# Fitting a nanobody to the acidic, aromatic face of VirB7

A surface that mixes carboxylates with aromatic and aliphatic side chains poses a double problem: a binder has to cover the nonpolar patches without burying charges that lack partners. The target here, a putative type IV secretion lipoprotein VirB7 from Flavobacteriales, offered such a surface, built mostly from strands and loops.

Target sequence: MKKILFLFVFILSLTSCSLEDDAPSFYYEILPIESVDMPEEFVLGETYTIYVSYYKPSGCYVFNDFYYDSELNQRTIAVINTVYPEQNCTQSATLEEVSFNFMVNSNGTYVFRFWQGEDENGNDLYYIVEIPVVE

Starting nanobody (VHH): QVKLQQSGGGLVQPGGSLRLSCAASESISTLSTLGWYRQAPGNQRELVATILDGRSINYADSVKGRFTISRDNAKNTVYLQMNNLEPGDTAVYYCNLHRMRISQGSVDYWGQGTQVTVSS

Here is the predicted structure of the unmutated complex.
Amino acid sequence: MKKILFLFVFILSLTSCSLEDDAPSFYYEILPIESVDMPEEFVLGETYTIYVSYYKPSGCYVFNDFYYDSELNQRTIAVINTVYPEQNCTQSATLEEVSFNFMVNSNGTYVFRFWQGEDENGNDLYYIVEIPVVE
Amino acid sequence: QVKLQQSGGGLVQPGGSLRLSCAASESISTLSTLGWYRQAPGNQRELVATILDGRSINYADSVKGRFTISRDNAKNTVYLQMNNLEPGDTAVYYCNLHRMRISQGSVDYWGQGTQVTVSS
Repeated sequence: MKKILFLFVFILSLTSCSLEDDAPSFYYEILPIESVDMPEEFVLGETYTIYVSYYKPSGCYVFNDFYYDSELNQRTIAVINTVYPEQNCTQSATLEEVSFNFMVNSNGTYVFRFWQGEDENGNDLYYIVEIPVVE
Repeated sequence: QVKLQQSGGGLVQPGGSLRLSCAASESISTLSTLGWYRQAPGNQRELVATILDGRSINYADSVKGRFTISRDNAKNTVYLQMNNLEPGDTAVYYCNLHRMRISQGSVDYWGQGTQVTVSS
């Protein structure tokens, strides 16, 4: 009765070959910002929630994170989505609003650059918002 | 008009390594997505890896841990380091530049293709 153990091991090896296929393919894409909701001024030491609106081109797009670059008082912002191109997705564009928190820790004027795509020459386009700091 | 010039590739034994390069003919925004796709005979073109800046990197599950995508913004070049190559990696590899143009929406540019063959 020693042949039963050999068959059991063979069955286990067959089941491992089919379990790791078909993870959905995806890639990251930045999308142009449609509009932002910014205050007219910042108060030093306060934290603000900054709301950003953009269009998702289809149901294949899911918000991932912000691109966020900081240099002195300049902030460059873009919206990153995860794109699942192999799924059956709605083909209608939808407006989405997302936000990030911003703590005001400098008394100089802040310059926000919100990315809005590229021009015909491949140069980045920005919506520029300058926000003074009081107190 | 941007052009993507690929280099690298060739014939390699299983377990070997290759590095693919793709250079753009003009300066490329750090906010553009660069990528590598591949197509084996009889198959559809499939995503291998994409990179947006230095943080947003994605790999197909079949190449995770073996392939590394990177970009050199000063040279407008994207690389694919391929290690522990398997016969299933045999394909024509294409680099891709994905742009978001304000007047046209998404625009893709493709390199000419580079053959990679993994054969014992």

Residues are numbered sequentially along each chain, not by an antibody scheme. All structures and binding effects described here came from computation, not measurement.

In the starting model, the binder's CDR1 lay against target I30, Y67 and W115, CDR2 covered the stretch from target F26 to I30, and CDR3 reached from target E29 to the region around E118. Each design was made from the best one so far, called the template, and compared with it. All substitutions were in the binder.

## CDR1 and CDR3 around target E29 and W115

The first design combined L31P, N58Y and R101T, and it ranked far lower than the starting nanobody. Binder L31 had rested against target I30, Y67 and W115. Binder N58 had touched target F26 and Y28 and hydrogen-bonded to the F26 backbone, while binder R101 had bonded to the backbone of target D119 and E120. The variant could not be placed reliably on the target. Proline restricts a loop, and threonine lacks arginine's reach and charge, but no single substitution could be blamed.

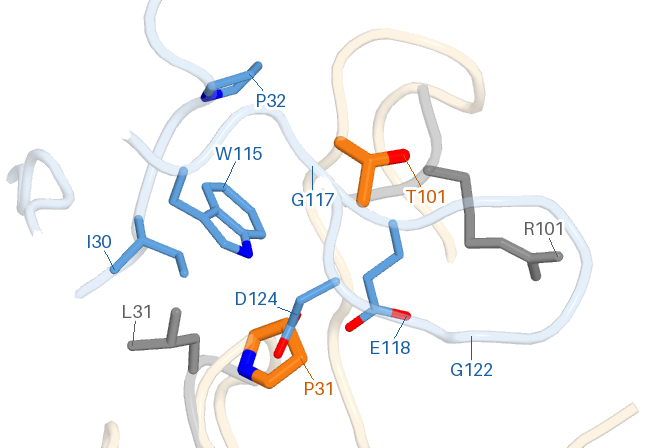
L31P and R101T overlaid on the earlier pose near target I30, W115 and E118, with old side chains gray, new ones orange and target residues blue. These views use one predicted model apiece and draw its polar contacts as dashes; the discussion ignores those that don't recur across predictions.

M100R, in CDR3, gave a better predicted binder. The methionine had lain against target E29, P32 and W115. Arginine kept the P32 and W115 contacts and the backbone pairing with target E118, added contact with target L31, and formed a salt bridge with E29. It probably suited this spot because its hydrocarbon stem could stand in for methionine while its charged tip met the carboxylate. This design became the template.

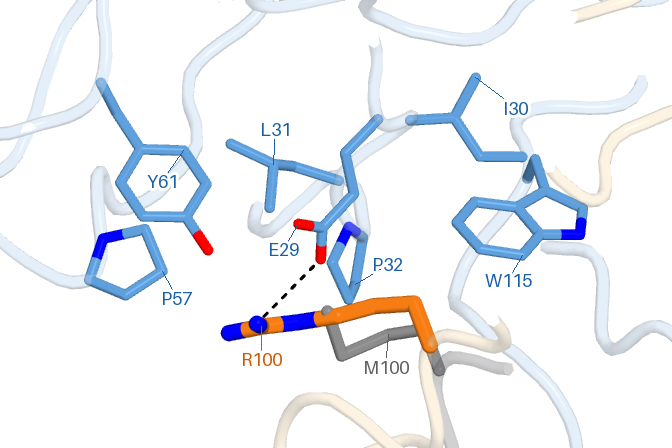
M100R among target E29, L31, P32 and W115.

With H98N, the design was far inferior by the score. The CDR3 histidine had contacted target Y27 and E29 and hydrogen-bonded to E29, whereas asparagine only grazed the glutamate. Asparagine can also donate hydrogen bonds, but it apparently lacked the reach and ring surface needed here.

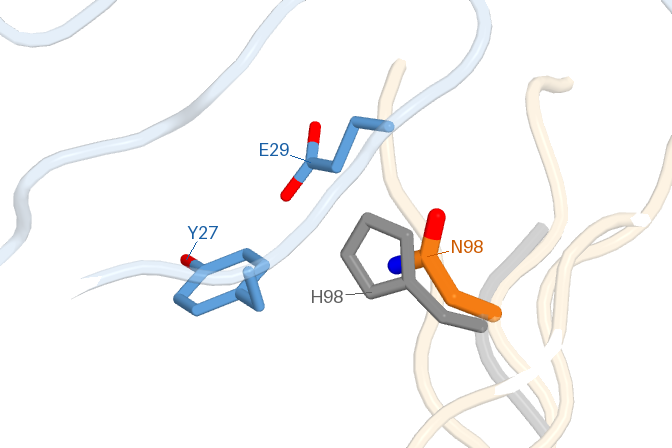
H98N beside target Y27 and E29.

L31I, in CDR1, was expected to be a weaker binder. Isoleucine touched the same target residues as leucine, I30, Y67 and W115, but the hydrogen bond from neighboring binder S32 to target E118 disappeared. Branching closer to the backbone may have disturbed the loop, even though the side chain was no less hydrophobic.

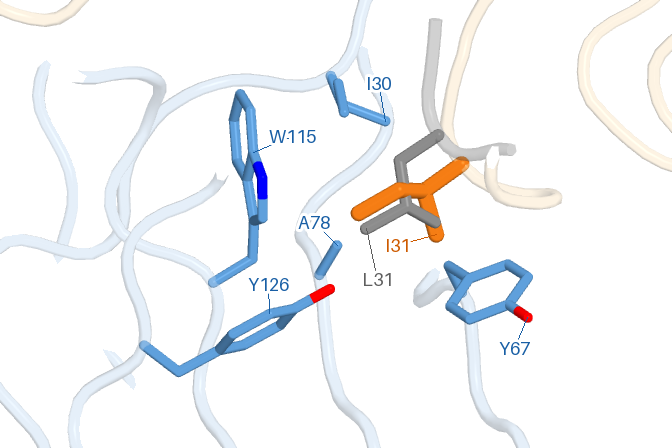
L31I against target I30, Y67 and W115.

H98Y ranked far below the template. Histidine's contacts with target Y27 and E29 gave way to a model with no dependable binding position. Taken with the asparagine result, this suggested that the site needed more than a ring or a hydrogen-bond donor: histidine offered both at a size that fitted.

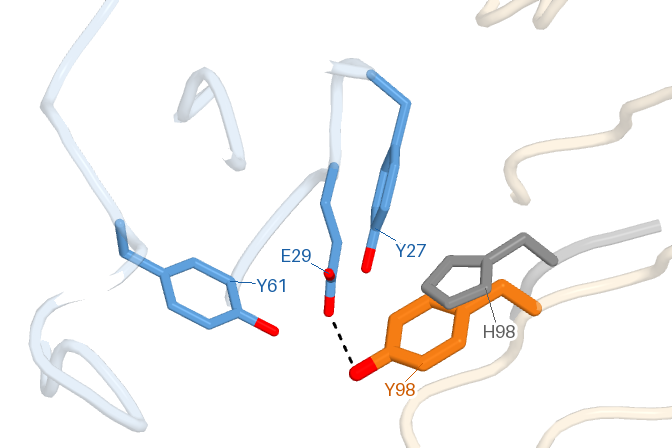
H98Y near target Y27, E29 and Y61.

S29R, I57F and R100F together produced a much poorer predicted binder. In the template, binder S29 had hydrogen-bonded to target D124, binder I57 had just brushed target Y28, and binder R100 had paired with target E29. How the variant sat on the target was too uncertain to assign new contacts. Phenylalanine could not have kept the salt bridge, though the other substitutions may have mattered as much.

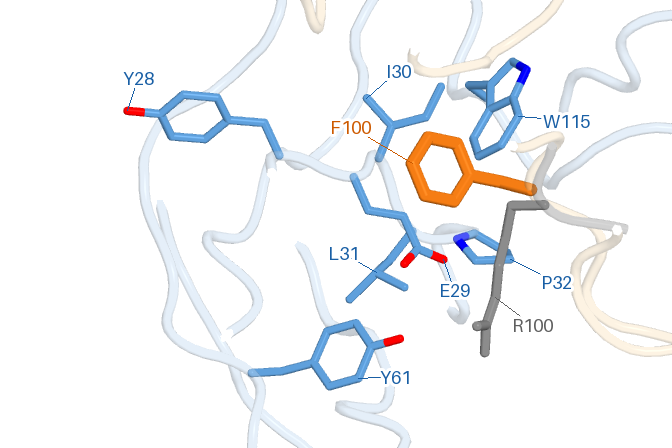
R100F superimposed on the earlier pose, near target E29, P32 and W115.

L31F was also far inferior by the score. Leucine had nestled among target I30, Y67 and W115, but with phenylalanine no convincing docked arrangement emerged. A rigid, larger ring may not have fitted there. Both single substitutions at this position pointed to a preference for leucine's particular shape.

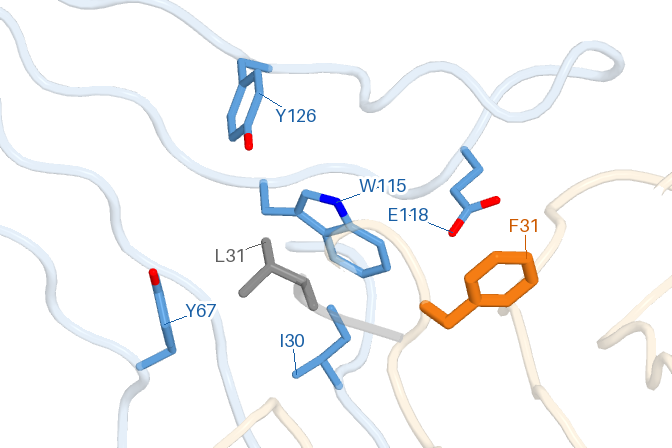
L31F placed on the earlier pose beside target I30, Y67 and W115.

## The target's Y27–I30 strand and its surroundings

The CDR2 substitution S56N ranked higher than the template. Serine had touched target Y28, and asparagine kept that contact while adding a hydrogen bond to target N64. The longer amide side chain seemed to reach a polar partner that the short hydroxyl could not. N56 joined R100 in the template.

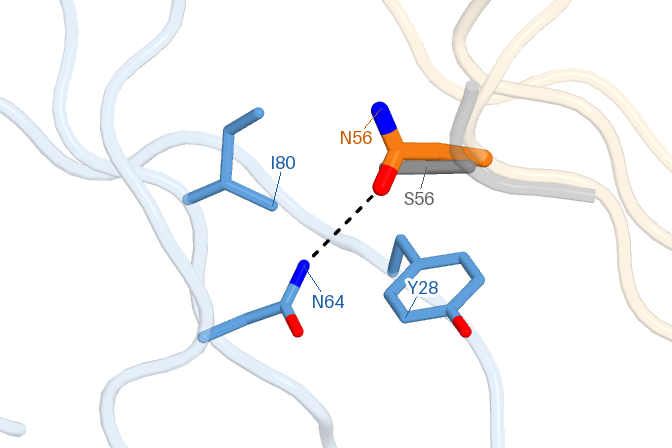
S56N with target Y28, N64 and I80.

D108H, in CDR3, made a poorer predicted binder. The aspartate had no persistent contact with the target, and histidine only skimmed target Y27. Removing a negative charge might seem helpful against an acidic surface, but it brought no net benefit here, and the contacts did not explain the decline.

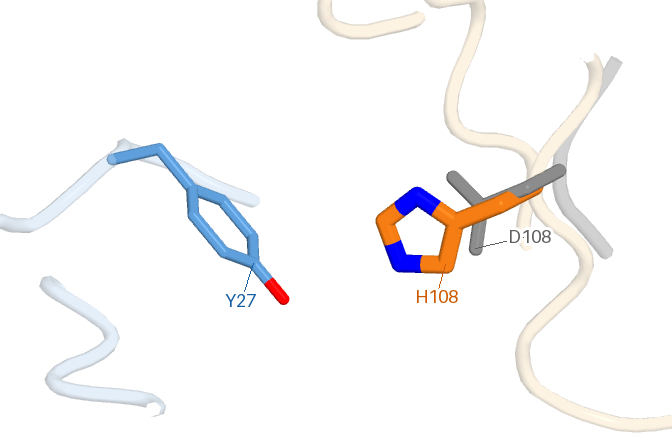
D108H near target Y27.

T33I was expected to bind much more weakly. The CDR1 threonine had hydrogen-bonded to the backbone of target Y28. Isoleucine, which has no hydroxyl, lost that bond and leaned against target Y28 and E29 instead. CDR2 also loosened: binder T50 left target Y27, binder L52 left target Y28, and binder N56 lost its bond to target N64. The extra bulk probably pushed these neighbors out of place.

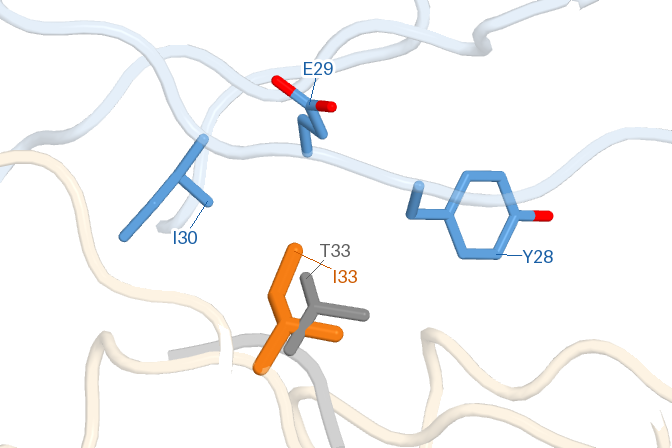
T33I alongside target Y28, E29 and I30.

At the same position, T33K ranked far lower too. Lysine retained a hydrogen bond to the target Y28 backbone, and binder D53 and I102 gained contacts with target Y67 and Q116, respectively. Yet the same CDR2 contacts were lost as with isoleucine. Keeping the hydrogen bond was therefore not enough, and in this pose the position appeared to need a small side chain.

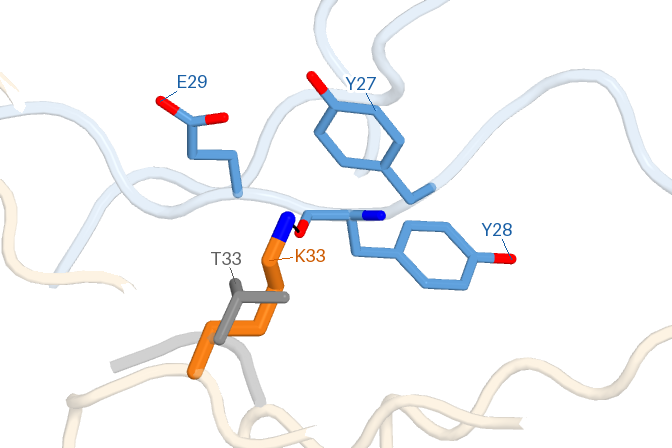
T33K alongside target Y27, Y28 and E29.

The N56V design was far inferior by the score. Valine still touched target Y28 but could not hydrogen-bond to target N64. Binder D53 gained a hydrogen bond to target Y67, and binder R55 a salt bridge with target D69, while binder T50 lost target Y27 and binder L52 lost target Y28 and I80. CDR2 seemed to have traded nonpolar contacts for polar ones that did not compensate. Both serine and asparagine, which are polar, had fared better here.

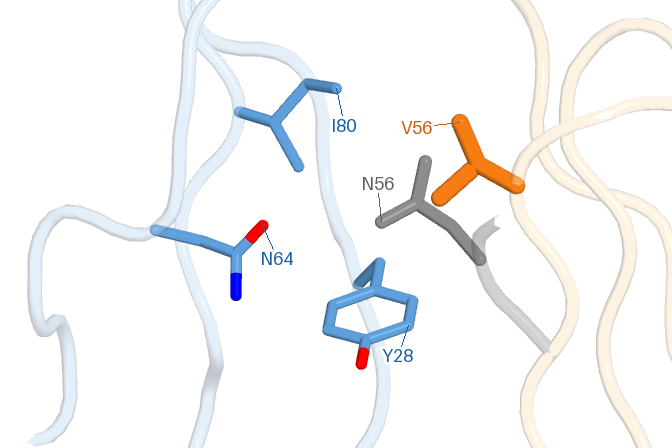
N56V with target Y28, N64 and I80.

A much poorer predicted binder came from L52F. The CDR2 leucine had contacted target Y28, I30 and I80, and phenylalanine kept the two isoleucines but exchanged Y28 for Y67. Binder S106 gained a hydrogen bond to target E29, while binder S32 lost its bond to target E118. The ring may have been too bulky to occupy this patch without displacing CDR1.

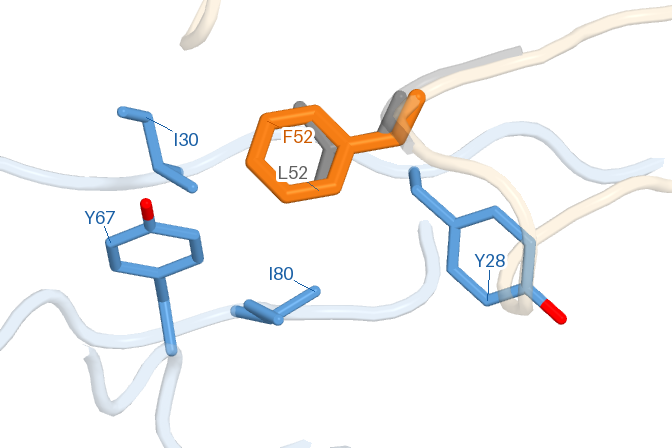
L52F among target Y28, I30, Y67 and I80.

## CDR3 beside target E118

I102Y and Q104E together were superior by the score. Like isoleucine, tyrosine paired its backbone with target E118 and touched target L125, and it also reached target Q116. Neither glutamine nor glutamate at binder position 104 made lasting target contact. Hydrogen bonds were lost from binder S32 to target E118 and from binder R101 to the target D119 and E120 backbone. Tyrosine's broader surface may have outweighed these losses, but neither substitution was tested alone. Both were carried forward.

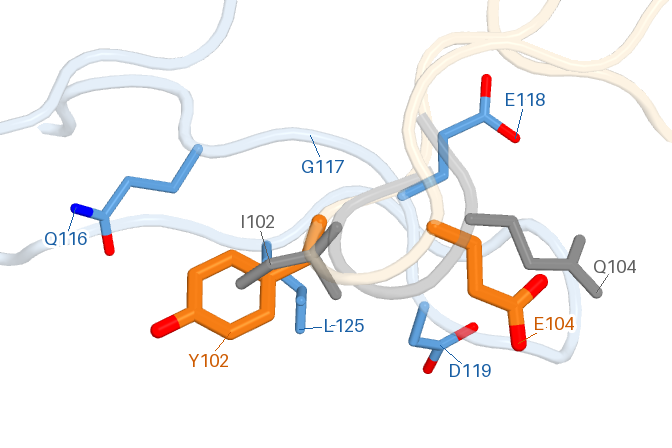
I102Y and Q104E with target Q116, E118 and L125.

## The binder face opposite target Y28

Tried on this updated template, T33I again ranked far lower. The hydrogen bond to the target Y28 backbone vanished, leaving isoleucine against target E29, and the nanobody shifted on the target. Binder T50 lost target Y27, while binder L52 and N56 both lost target Y28. As before, the larger side chain seemed to unseat CDR2.

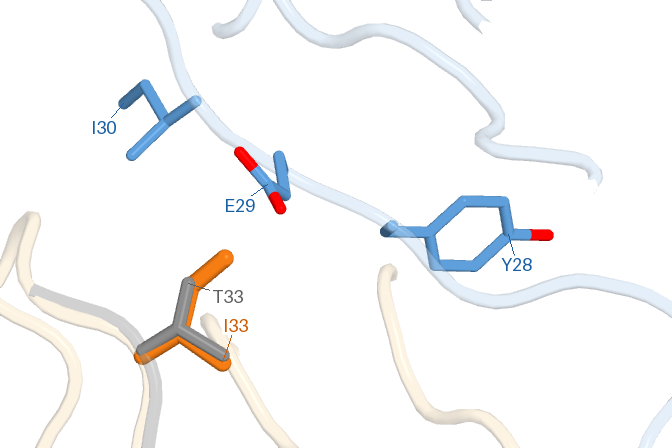
T33I near target Y28, E29 and I30, with the old binder overlaid on the new pose.

The combination of T33I, L52I and D108H was expected to be a stronger binder than the template. The nanobody shifted, and binder I33 lay along target Y28, E29 and I30 in place of threonine's backbone hydrogen bond. Binder I52 kept leucine's contacts with target I30 and I80 but exchanged Y28 for Y67. Binder H108 settled against target Y27, where aspartate had made no regular contact.

The framework also joined in: binder Y37 met target P24, and binder Q44 touched target S25 and hydrogen-bonded to the target A23 backbone. Meanwhile, binder T50 lost target Y27, and binder N56 lost target Y28 and N64. T33I and D108H had each ranked lower alone, so their value apparently depended on this new seating. L52I was never tested separately and could not be given the credit. All three were kept.

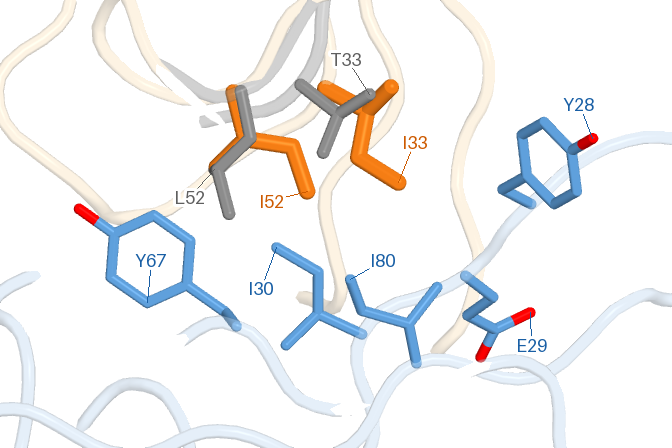
L52I and T33I among target Y28, E29, I30, Y67 and I80, with the old binder overlaid on the new pose.

## What this target wants from a binder

That last design was the best overall. It carried T33I, L52I, S56N, R100 in place of methionine, I102Y, Q104E and D108H, ranked far higher than the starting nanobody, and had a confidently modelled interface.

Final sequence: QVKLQQSGGGLVQPGGSLRLSCAASESISTLSILGWYRQAPGNQRELVATIIDGRNINYADSVKGRFTISRDNAKNTVYLQMNNLEPGDTAVYYCNLHRRRYSEGSVHYWGQGTQVTVSS

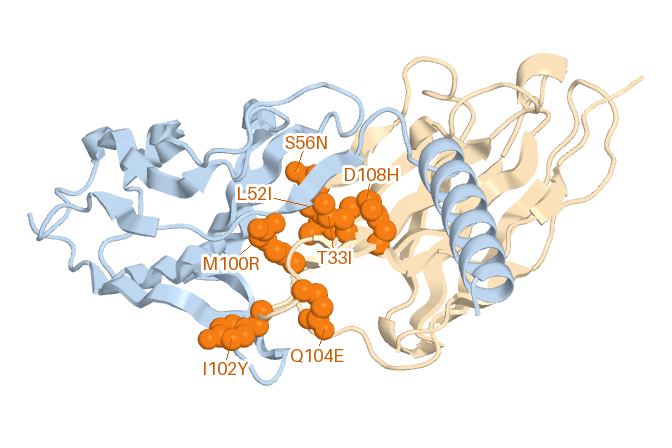
The whole final complex, with the target pale blue, the binder pale orange and side chains that differ from the start as orange spheres.

The predictions favored aliphatic side chains over the target's nonpolar patch, with binder L31 against target I30, Y67 and W115, and leucine or isoleucine at binder position 52 against target I30 and I80. Around this patch they favored positive charge beside carboxylates. In the final model, binder R100 paired with target E29, binder R99 and R101 with target E118, binder R55 with target D69, and framework R45 with target D22. Of these arginines, only R100 was tested on its own.

Histidine was preferred at binder position 98, between target Y27 and E29, and Y102 lay along target E118 to E120. Other preferences depended on the pose. The earlier seating favored a small threonine at binder position 33 and a polar asparagine at 56. The shifted one accommodated I33 and H108 alongside I52, with framework Y37, L47 and W110 covering target P24 and F26 to Y28.

The predictions argued against phenylalanine at binder positions 31 and 52, isoleucine at 31, asparagine or tyrosine at 98, valine at 56, and introducing a larger residue at 33 or histidine at 108 without accompanying substitutions.